The binder covers a mostly helical surface, bordered by loops, on a glutathione S-transferase N-terminal domain protein from Shewanellaceae. Nonpolar side chains lie there beside acidic ones and exposed backbone.

Target sequence: MKLLCSLASPYARCVRTLIRYLGIKDIEEVLVNPMENTAELLDVNPLGQIPCLITNDGVPIFDSEVIMRYLDAELGEQQMFGGQVNNWVLQCQYSMIKGLIDSAVKLRQEQMREEEGVRSAFWTSRFEQALLRGLMQMEHQSVITQATIQAPQLALICLLDYVDFRHPELDWRKVAPATSLWFSEMRDLPAFVETRPA

Starting sequence of the 90-residue minibinder: GLSPAEIIARLLLRLQQRYELSKNAKNSKSPKYIISDEHFKRHFKRLLEAAKEQGISPEEIIEAVEQEAKENKDDKEAAKIVIKLIKENS

Structure prediction before any mutation:
């Protein structure tokens, strides 16, 4: 199988980390820049977004969540998302963390608009505050006190490394000190060391 | 919400549990719990230092660990090891 991805994208990292964490072999990682609008990417994903998985039969699978669920079901024995469709606690945790990843990426997109002179103070503040509120609220949830790593924990580690990478001025540790302690351990696990954003 | 001592206690228990899973994963196809002795020692010490910086005594952590094991039998074995290690490092 082939994964169209990048080294900086937190969405691509969720997939790249899941592959390593589960010990999945024989997936070729192909680096693409989605902003270049290459035929290689657009022919398999009309949204022009990474990550995109191409199966051995040539079937494109996207977005990152669908890729993660596919790999977990086919090769991960359903350990990351669970075998039960109605595990709503896990589903809500993952959905919230993916929404925080979205806010972090949108915040980065606003930073990039600075060069065009069209960066929005309103949207910048909105995304920053969503990140702080979400992490503060998560401090009171079971995500960081669970012994096993499933999709929510994996996504949270990817989110926090991305925030540190792109948004170092955002002091999220002030509102989520327990999460900060948990994260300092989690990010040192081999799959997460191997996939740090670059 | 959880007190700072309860948070530290849970993080110590989960670190110990992950370390035990790593040692028991001999023929696993998945490297998901590969935790070296160095990783365990470093992060166990980091959690104790975080507790000390917050003014949490080793006794307070031990009490929180004992309470967690009382409420969840799956934590009992990890709690024994964590308490022993706290006492050895105090």
């Amino acid at each position: 199988m082939k994964l169209l991805c990048s080294l900086a994208s937190p969405y691509a990292r969720c997939v790249r980390t899941l592959i390593r964490y589960l010990g999945i072999k024989d997936i070729e990682e192909v680096l693409v820049n989605p902003m270049e609008n290459t035929a290689e990417l657009l022919d398999v994903n009309p949204l022009g977004q990474i990550p995109c998985l191409i199966t051995n039969d040539g079937v494109p699978i996207f977005d990152s969540e669908v890729i993660m669920r596919y790999l977990d079901a086919e090769l991960g024995e359903q350990q990351m998302f669970g075998g039960q469709v109605n595990n709503w606690v896990l589903q809500c945790q993952y959905s919230m963390i993916k929404g925080l990843i979205d806010s972090a990426v949108k915040l980065r997109q606003e930073q990039m608009r600075e060069e065009e002179g069209v960066r929005s103070a309103f949207w910048t503040s909105r995304f920053e505050q969503a990140l702080l509120r979400g992490l503060m609220q998560m401090e009171h949830q079971s995500v960081i006190t669970q012994a096993t790593i499933q999709a929510p924990q994996l996504a949270l580690i990817c989110l926090l490394d991305y925030v540190d990478f792109r948004h170092p001025e955002l002091d999220w540790r002030k509102v989520a000190p327990a999460t900060s302690l948990w994260f300092s351990e989690m990010r040192d696990l081999p799959a997460f060391v191997e996939t740090r954003p670059a | 919400g959880l007190s700072p001592a309860e948070i530290i206690a849970r993080l110590l228990l989960r670190l110990q549990q992950r370390y035990e899973l790593s040692k028991n994963a001999k023929n696993s196809k998945s490297p998901k719990y590969i935790i070296s002795d160095e990783h365990f020692k470093r992060h166990f010490k980091r959690l104790l230092e975080a507790a000390k910086e917050q003014g949490i005594s080793p006794e307070e952590i031990i009490e929180a660990v004992e309470q967690e094991a009382k409420e969840n039998k799956d934590d009992k074995e990890a709690a024994k090891i964590v308490i022993k290690l706290i006492k050895e490092n105090s």

All structures and outcomes here are computed predictions, untested by experiment. Each candidate makes replacements in the reference, the leading design at that point, and is compared with it.

Sort p.Arg14Tyr/p.Lys32Ile by predicted binding: stronger, weaker or no change? Weaker. Tyr14, in the binder's first helix, keeps arginine's hydrogen bond to the backbone of target Thr145 but loses touch with Gln146. Loop residue Lys32 lies against target Tyr21 and hydrogen-bonds to Gln79, whereas isoleucine cannot make that bond and only grazes the surface. Either loss could matter.

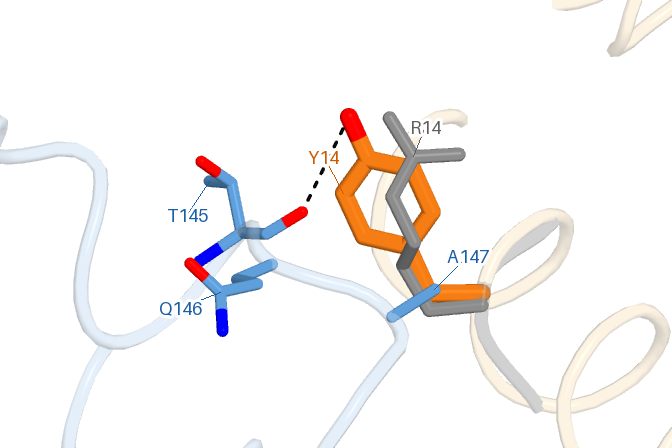
The p.Arg14Tyr replacement beside target Thr145, Gln146 and Ala147, with the old side chain gray, the new one orange and the target's residues blue. Each close-up shows one of several predicted models, with close polar atoms joined by dashes; only those that persist from model to model count as bonds in the text.

What is the likely effect of p.His43Arg/p.Ile61Leu? A predicted gain in binding, and this becomes the reference. In the second helix, Arg43 turns histidine's hydrogen bond with target Asp188 into a salt bridge and bonds to the Ser184 backbone, while binder Arg42 gives up its own bridge to Asp188. Binder Leu2 also gains a backbone-to-backbone hydrogen bond with target His140. Position 61 stays off the interface, so arginine is the likelier cause, though it is not tested alone.

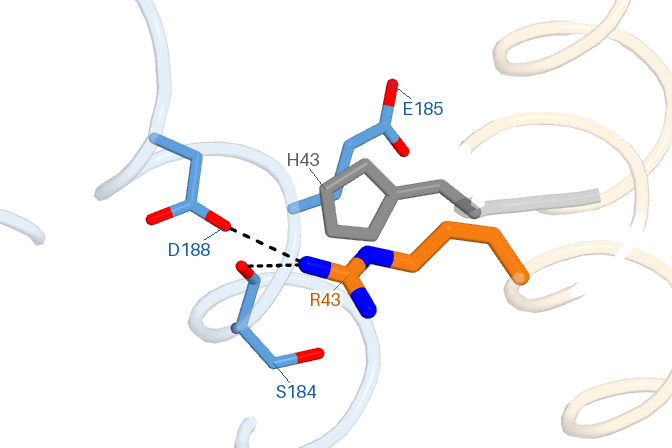
The p.His43Arg replacement near target Ser184, Glu185 and Asp188.

True or false: p.Leu11Phe/p.Arg46Leu/p.Leu47His is predicted to bind less tightly than the reference? True, by a wide margin, and the binder cannot be placed reliably. In the reference, Leu11 rests on target Trp182 and Leu47 on Leu181, while Arg46 skims Leu181 and Ser184. Disturbing both nonpolar contacts may be responsible.

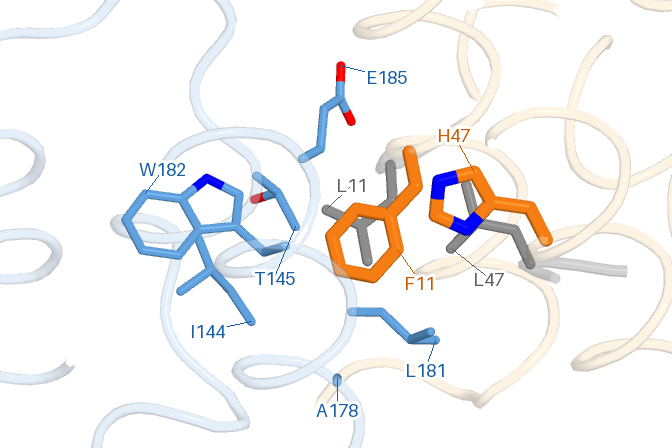
The p.Leu11Phe and p.Leu47His replacements near target Leu181 and Trp182.

Where does p.Leu11Met/p.Lys32Ile belong: stronger, weaker or unchanged? Much weaker in the prediction, with no dependable placement. The lysine replacement appears in the earlier, milder loss, which suggests that flexible methionine adds harm against target Trp182, although the reference has changed since then.

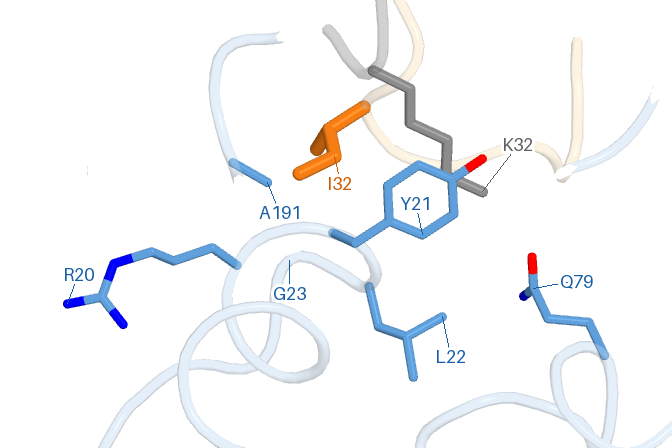
The p.Lys32Ile replacement near target Tyr21 and Gln79.

What is p.Leu2Trp/p.Leu11Phe likely to do? Cause a large predicted loss in binding. Phe11 reaches target Ile144, Ala178 and Leu181 as well as Trp182, but the binder shifts. Trp2 lies against target Thr145 without leucine's backbone bond to His140, and binder Tyr33 loses its hydrogen bond to target Tyr21. The larger rings may be accommodated at the expense of the overall fit.

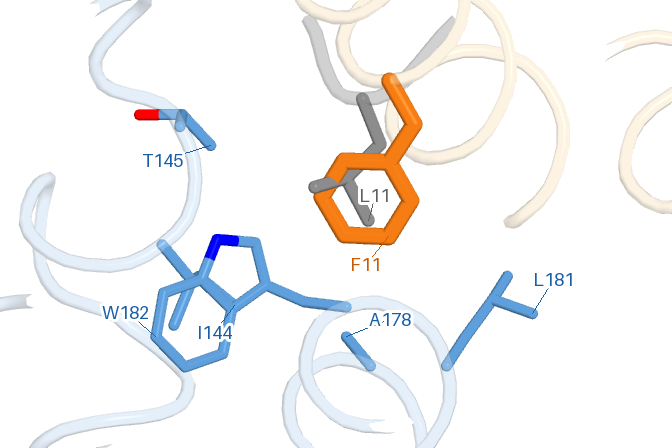
The p.Leu11Phe replacement among target Ile144, Thr145, Ala178, Leu181 and Trp182.

True or false: p.Arg10Tyr/p.Lys32Met lowers predicted affinity? True, sharply, and the binder's position becomes uncertain. Arg10 normally leans on target Thr145. Methionine has roughly lysine's length but lacks the amine for bonding to target Gln79, one possible reason for the loss.

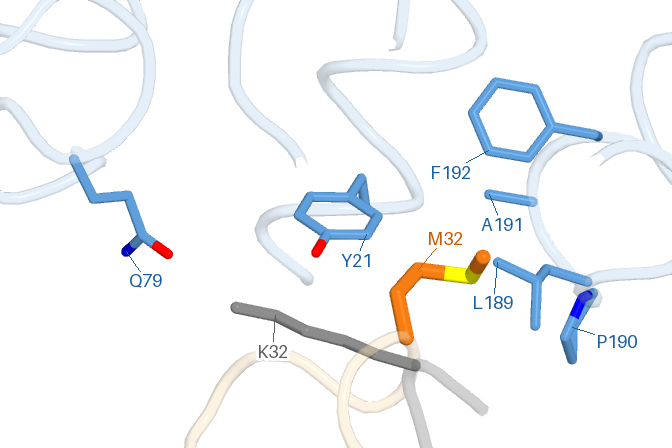
The p.Lys32Met replacement near target Tyr21, Gln79 and Pro190.

Is p.Leu2Ile/p.Arg10Tyr/p.Leu15Lys predicted to be a stronger binder, a weaker one or no different? Far weaker, with no trustworthy arrangement of the complex. The original residues meet target His140, Thr145 and Glu185, respectively. Lysine next to glutamate looks attractive on paper, but it does not rescue this combination.

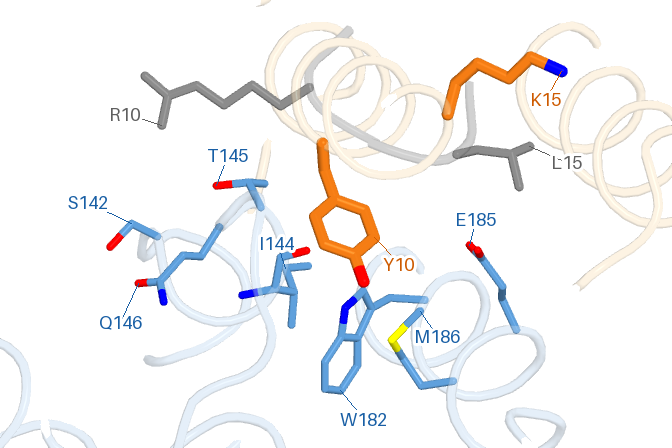
The p.Arg10Tyr and p.Leu15Lys replacements near target Thr145 and Glu185, with the candidate laid onto the earlier design's pose.

What should we expect from p.Tyr33Lys/p.Ile35Thr? A large predicted drop in binding, again without a reliable placement. In the binder's loop, Tyr33 hydrogen-bonds to target Tyr21 and covers Leu189, while Ile35 only brushes Glu185. Losing the ring and the nonpolar isoleucine may unsettle this loop.

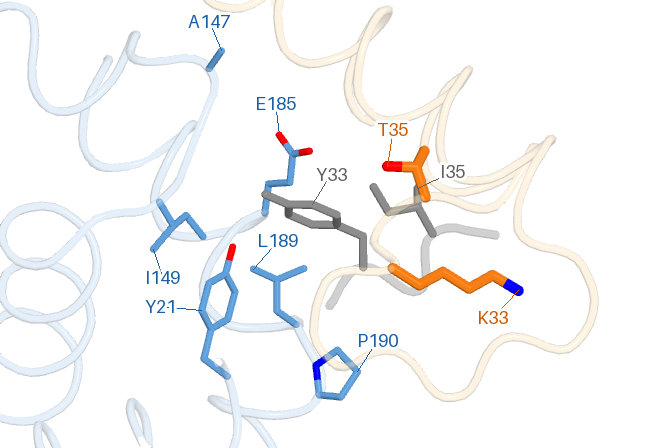
The p.Tyr33Lys and p.Ile35Thr replacements near target Tyr21, Glu185 and Leu189.

True or false: p.Arg10Phe/p.Arg43Leu is modelled to bind less tightly than the reference? False; predicted binding is roughly equal, and the reference stays. Phe10 keeps the contact with target Thr145. Leu43 sits against target Ser184 and Glu185 with no salt bridge to Asp188, so that bridge appears dispensable here.

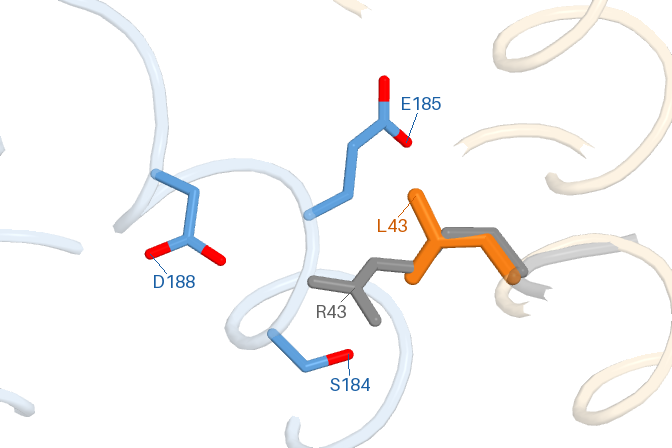
The p.Arg43Leu replacement beside target Ser184, Glu185 and Asp188.

Which bin fits p.Leu11Ile/p.Arg43Thr: stronger, weaker or no change? Much weaker, as predicted, and no convincing complex forms. Both new side chains branch next to the backbone, which suits helices less well. Since position 43 can apparently do without its charge, suspicion falls on threonine's shape or on isoleucine's fit against target Trp182.

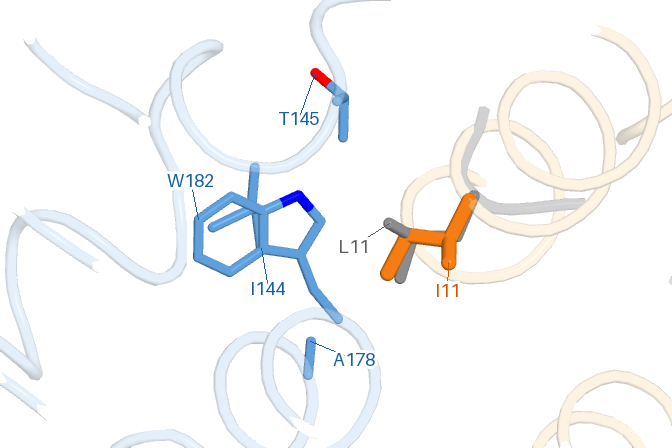
The p.Leu11Ile replacement near target Ile144, Thr145, Ala178 and Trp182.

What is the likely effect of p.Ile7Thr/p.Ala50Leu? Predicted binding improves, and both replacements are carried forward. Ile7 makes only glancing contacts, whereas Thr7 hydrogen-bonds to target His140. In the second helix, Ala50 scarcely reaches target Leu181, but leucine spans the nonpolar patch of Pro177, Ala178 and Leu181. Binder Leu11 also settles against target Ile144 and Thr145. Either replacement could contribute.

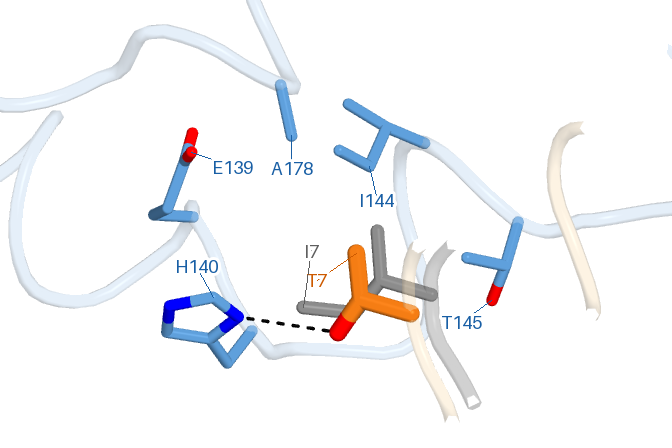
The p.Ile7Thr replacement near target His140, Ile144 and Thr145.

True or false: p.Thr7Ile/p.Leu50Val weakens predicted binding? True, greatly. Restoring isoleucine removes the hydrogen bond to target His140, and binder Leu2 and Pro4 stop resting against that histidine. The shorter Val50 retains only target Leu181. This supports the value of the previous pair without separating its members.

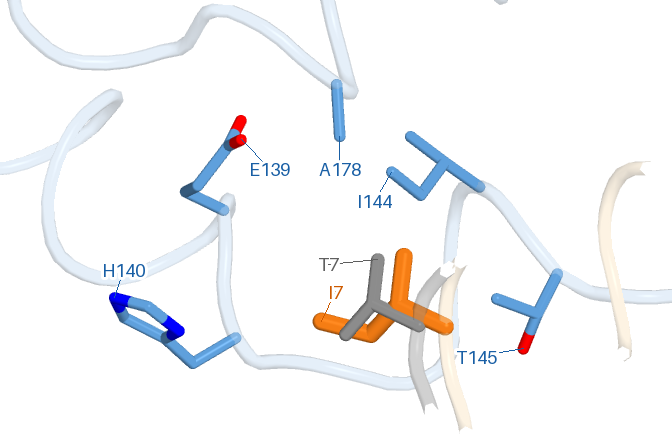
The p.Thr7Ile replacement near target Glu139, His140 and Thr145.

Sort p.Leu13Ile/p.Arg43His/p.Leu47Tyr by predicted binding: stronger, weaker or no change? Stronger, making this the new reference. Tyr47 keeps leucine's contact with target Leu181 and adds hydrogen bonds to Glu185 and the Trp182 backbone. A ring tipped with a hydroxyl plausibly suits this border between nonpolar and polar surface. His43 lies against target Ser184 and Glu185, giving up the Asp188 bridge, and position 13 has no lasting target contact.

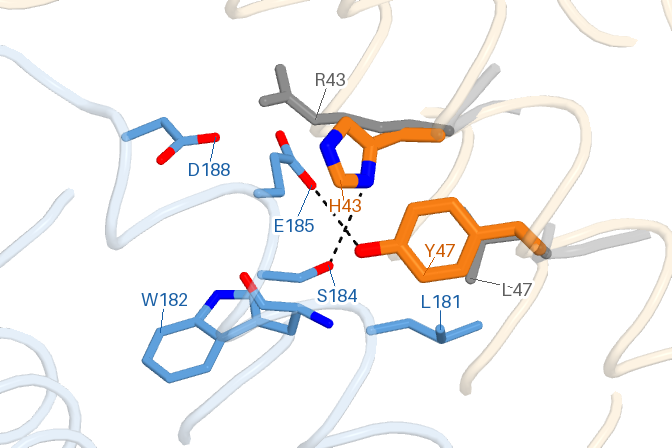
The p.Arg43His and p.Leu47Tyr replacements near target Leu181, Trp182, Ser184, Glu185 and Asp188.

What is p.Glu63Lys/p.Glu71Lys likely to do? Make no real change to predicted binding, so it is not kept. Both charge reversals are in the binder's third helix and make no sustained contact with the target, before or after.

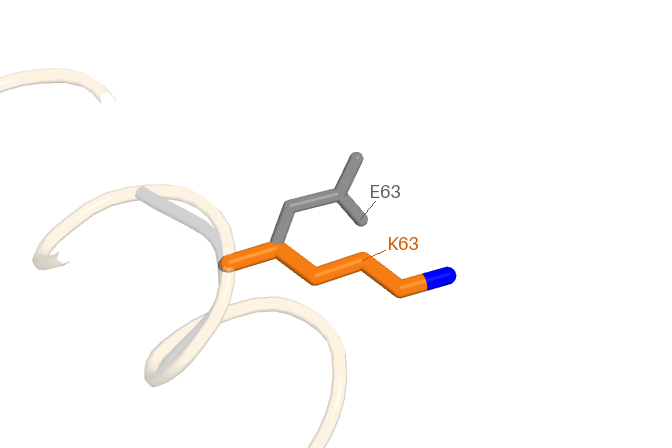
The p.Glu63Lys replacement, with no target residue close enough to be drawn.

True or false: p.Leu2Phe/p.Leu15Ala/p.Arg18Ala is expected to bind less tightly than the reference? True, and the gap is large. Phe2 keeps the backbone bond to target His140 and adds contacts with Gln141 and Ser142. However, Ala15 hardly reaches target Glu185, and Ala18 loses arginine's salt bridge to Glu185 and its contact with Met186. Shortening these first-helix side chains probably outweighs anything the ring offers.

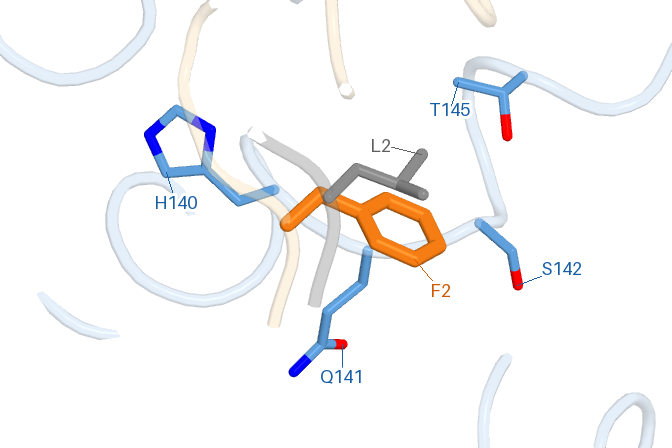
The p.Leu2Phe replacement beside target His140, Gln141, Ser142 and Thr145.

Where does p.His43Arg/p.Ala64Leu belong: stronger, weaker or unchanged? Essentially unchanged in the prediction, and the reference stands. Arg43 regains the salt bridge to target Asp188, but binder Tyr47 loses its hydrogen bond to target Glu185, and binder His39 its contact there. These effects may cancel. Position 64 remains away from the target.

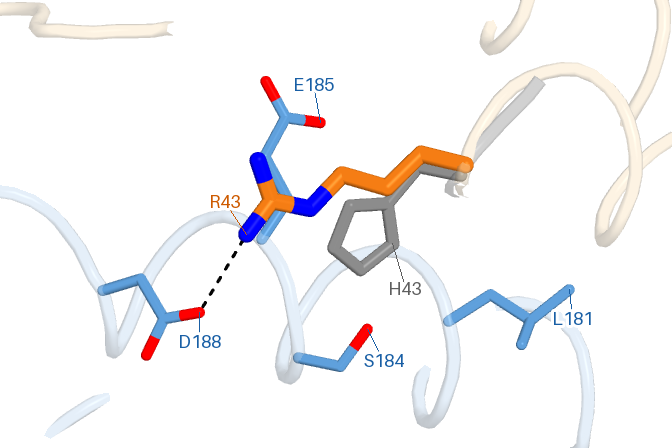
The p.His43Arg replacement near target Leu181, Ser184, Glu185 and Asp188.

What should we expect from p.Leu11His/p.Arg14Glu/p.Leu50Phe? A large loss in predicted binding. His11 stays on target Trp182 and bonds to the Ile144 backbone, but gives up leucine's snug contacts with Ile144 and Thr145. Glu14 bonds to the backbone of target Ala147 instead of Thr145 and leaves Gln146. Phe50 covers the same patch as leucine, so the polar replacement at 11 and the charge reversal at 14 are likelier causes.

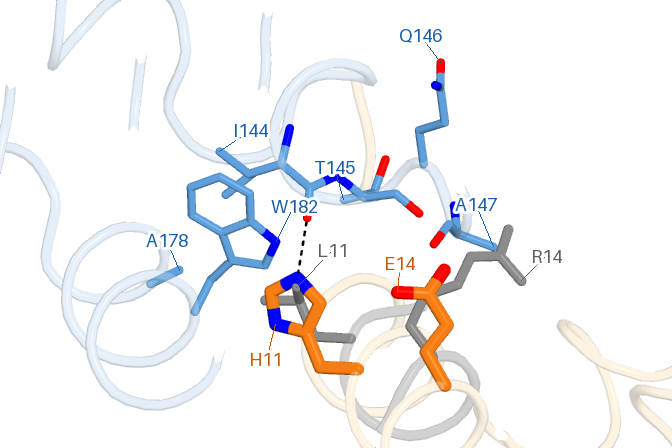
The p.Leu11His and p.Arg14Glu replacements near target Ile144, Thr145, Ala147 and Trp182.

The best design overall is the reference established by p.Leu13Ile/p.Arg43His/p.Leu47Tyr. It differs from the start by p.Ile7Thr/p.Leu13Ile/p.Leu47Tyr/p.Ala50Leu/p.Ile61Leu, with position 43 back at histidine. It is predicted to bind far better than the starting design, with a confidently modelled interface.

Final sequence: GLSPAETIARLLIRLQQRYELSKNAKNSKSPKYIISDEHFKRHFKRYLELAKEQGISPEELIEAVEQEAKENKDDKEAAKIVIKLIKENS

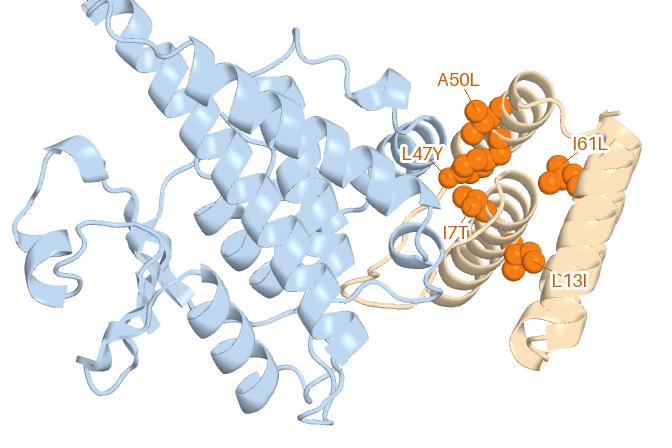
The whole final complex, with the target pale blue, the binder pale orange and the side chains that differ from the start as orange spheres.

The predictions favor a binder that covers the target's nonpolar patch and hydrogen-bonds around its edge. That means Leu11 against target Ile144, Thr145 and Trp182, Leu50 across Pro177, Ala178 and Leu181, and Tyr47 linking Leu181 with Glu185. They favor long, positively charged binder side chains at 14 for the Thr145 backbone, at 18 for Glu185 and at 32 for Gln79. Binder Leu2, Leu15 and Tyr33 supply further contacts with target His140, Glu185 and Leu189, respectively. Small, polar Thr7 accompanies a gain, although its bond to target His140 is not among the final design's steady contacts.

Position 43 is more forgiving: histidine, arginine and leucine all appear workable, and a bridge to target Asp188 seems optional. The predictions argue against replacing Leu2, Leu11, Arg14 or Lys32, since every candidate that does so fares worse, and against shortening positions 15, 18 or 50. Because replacements always come in groups, these preferences are inferences from combinations.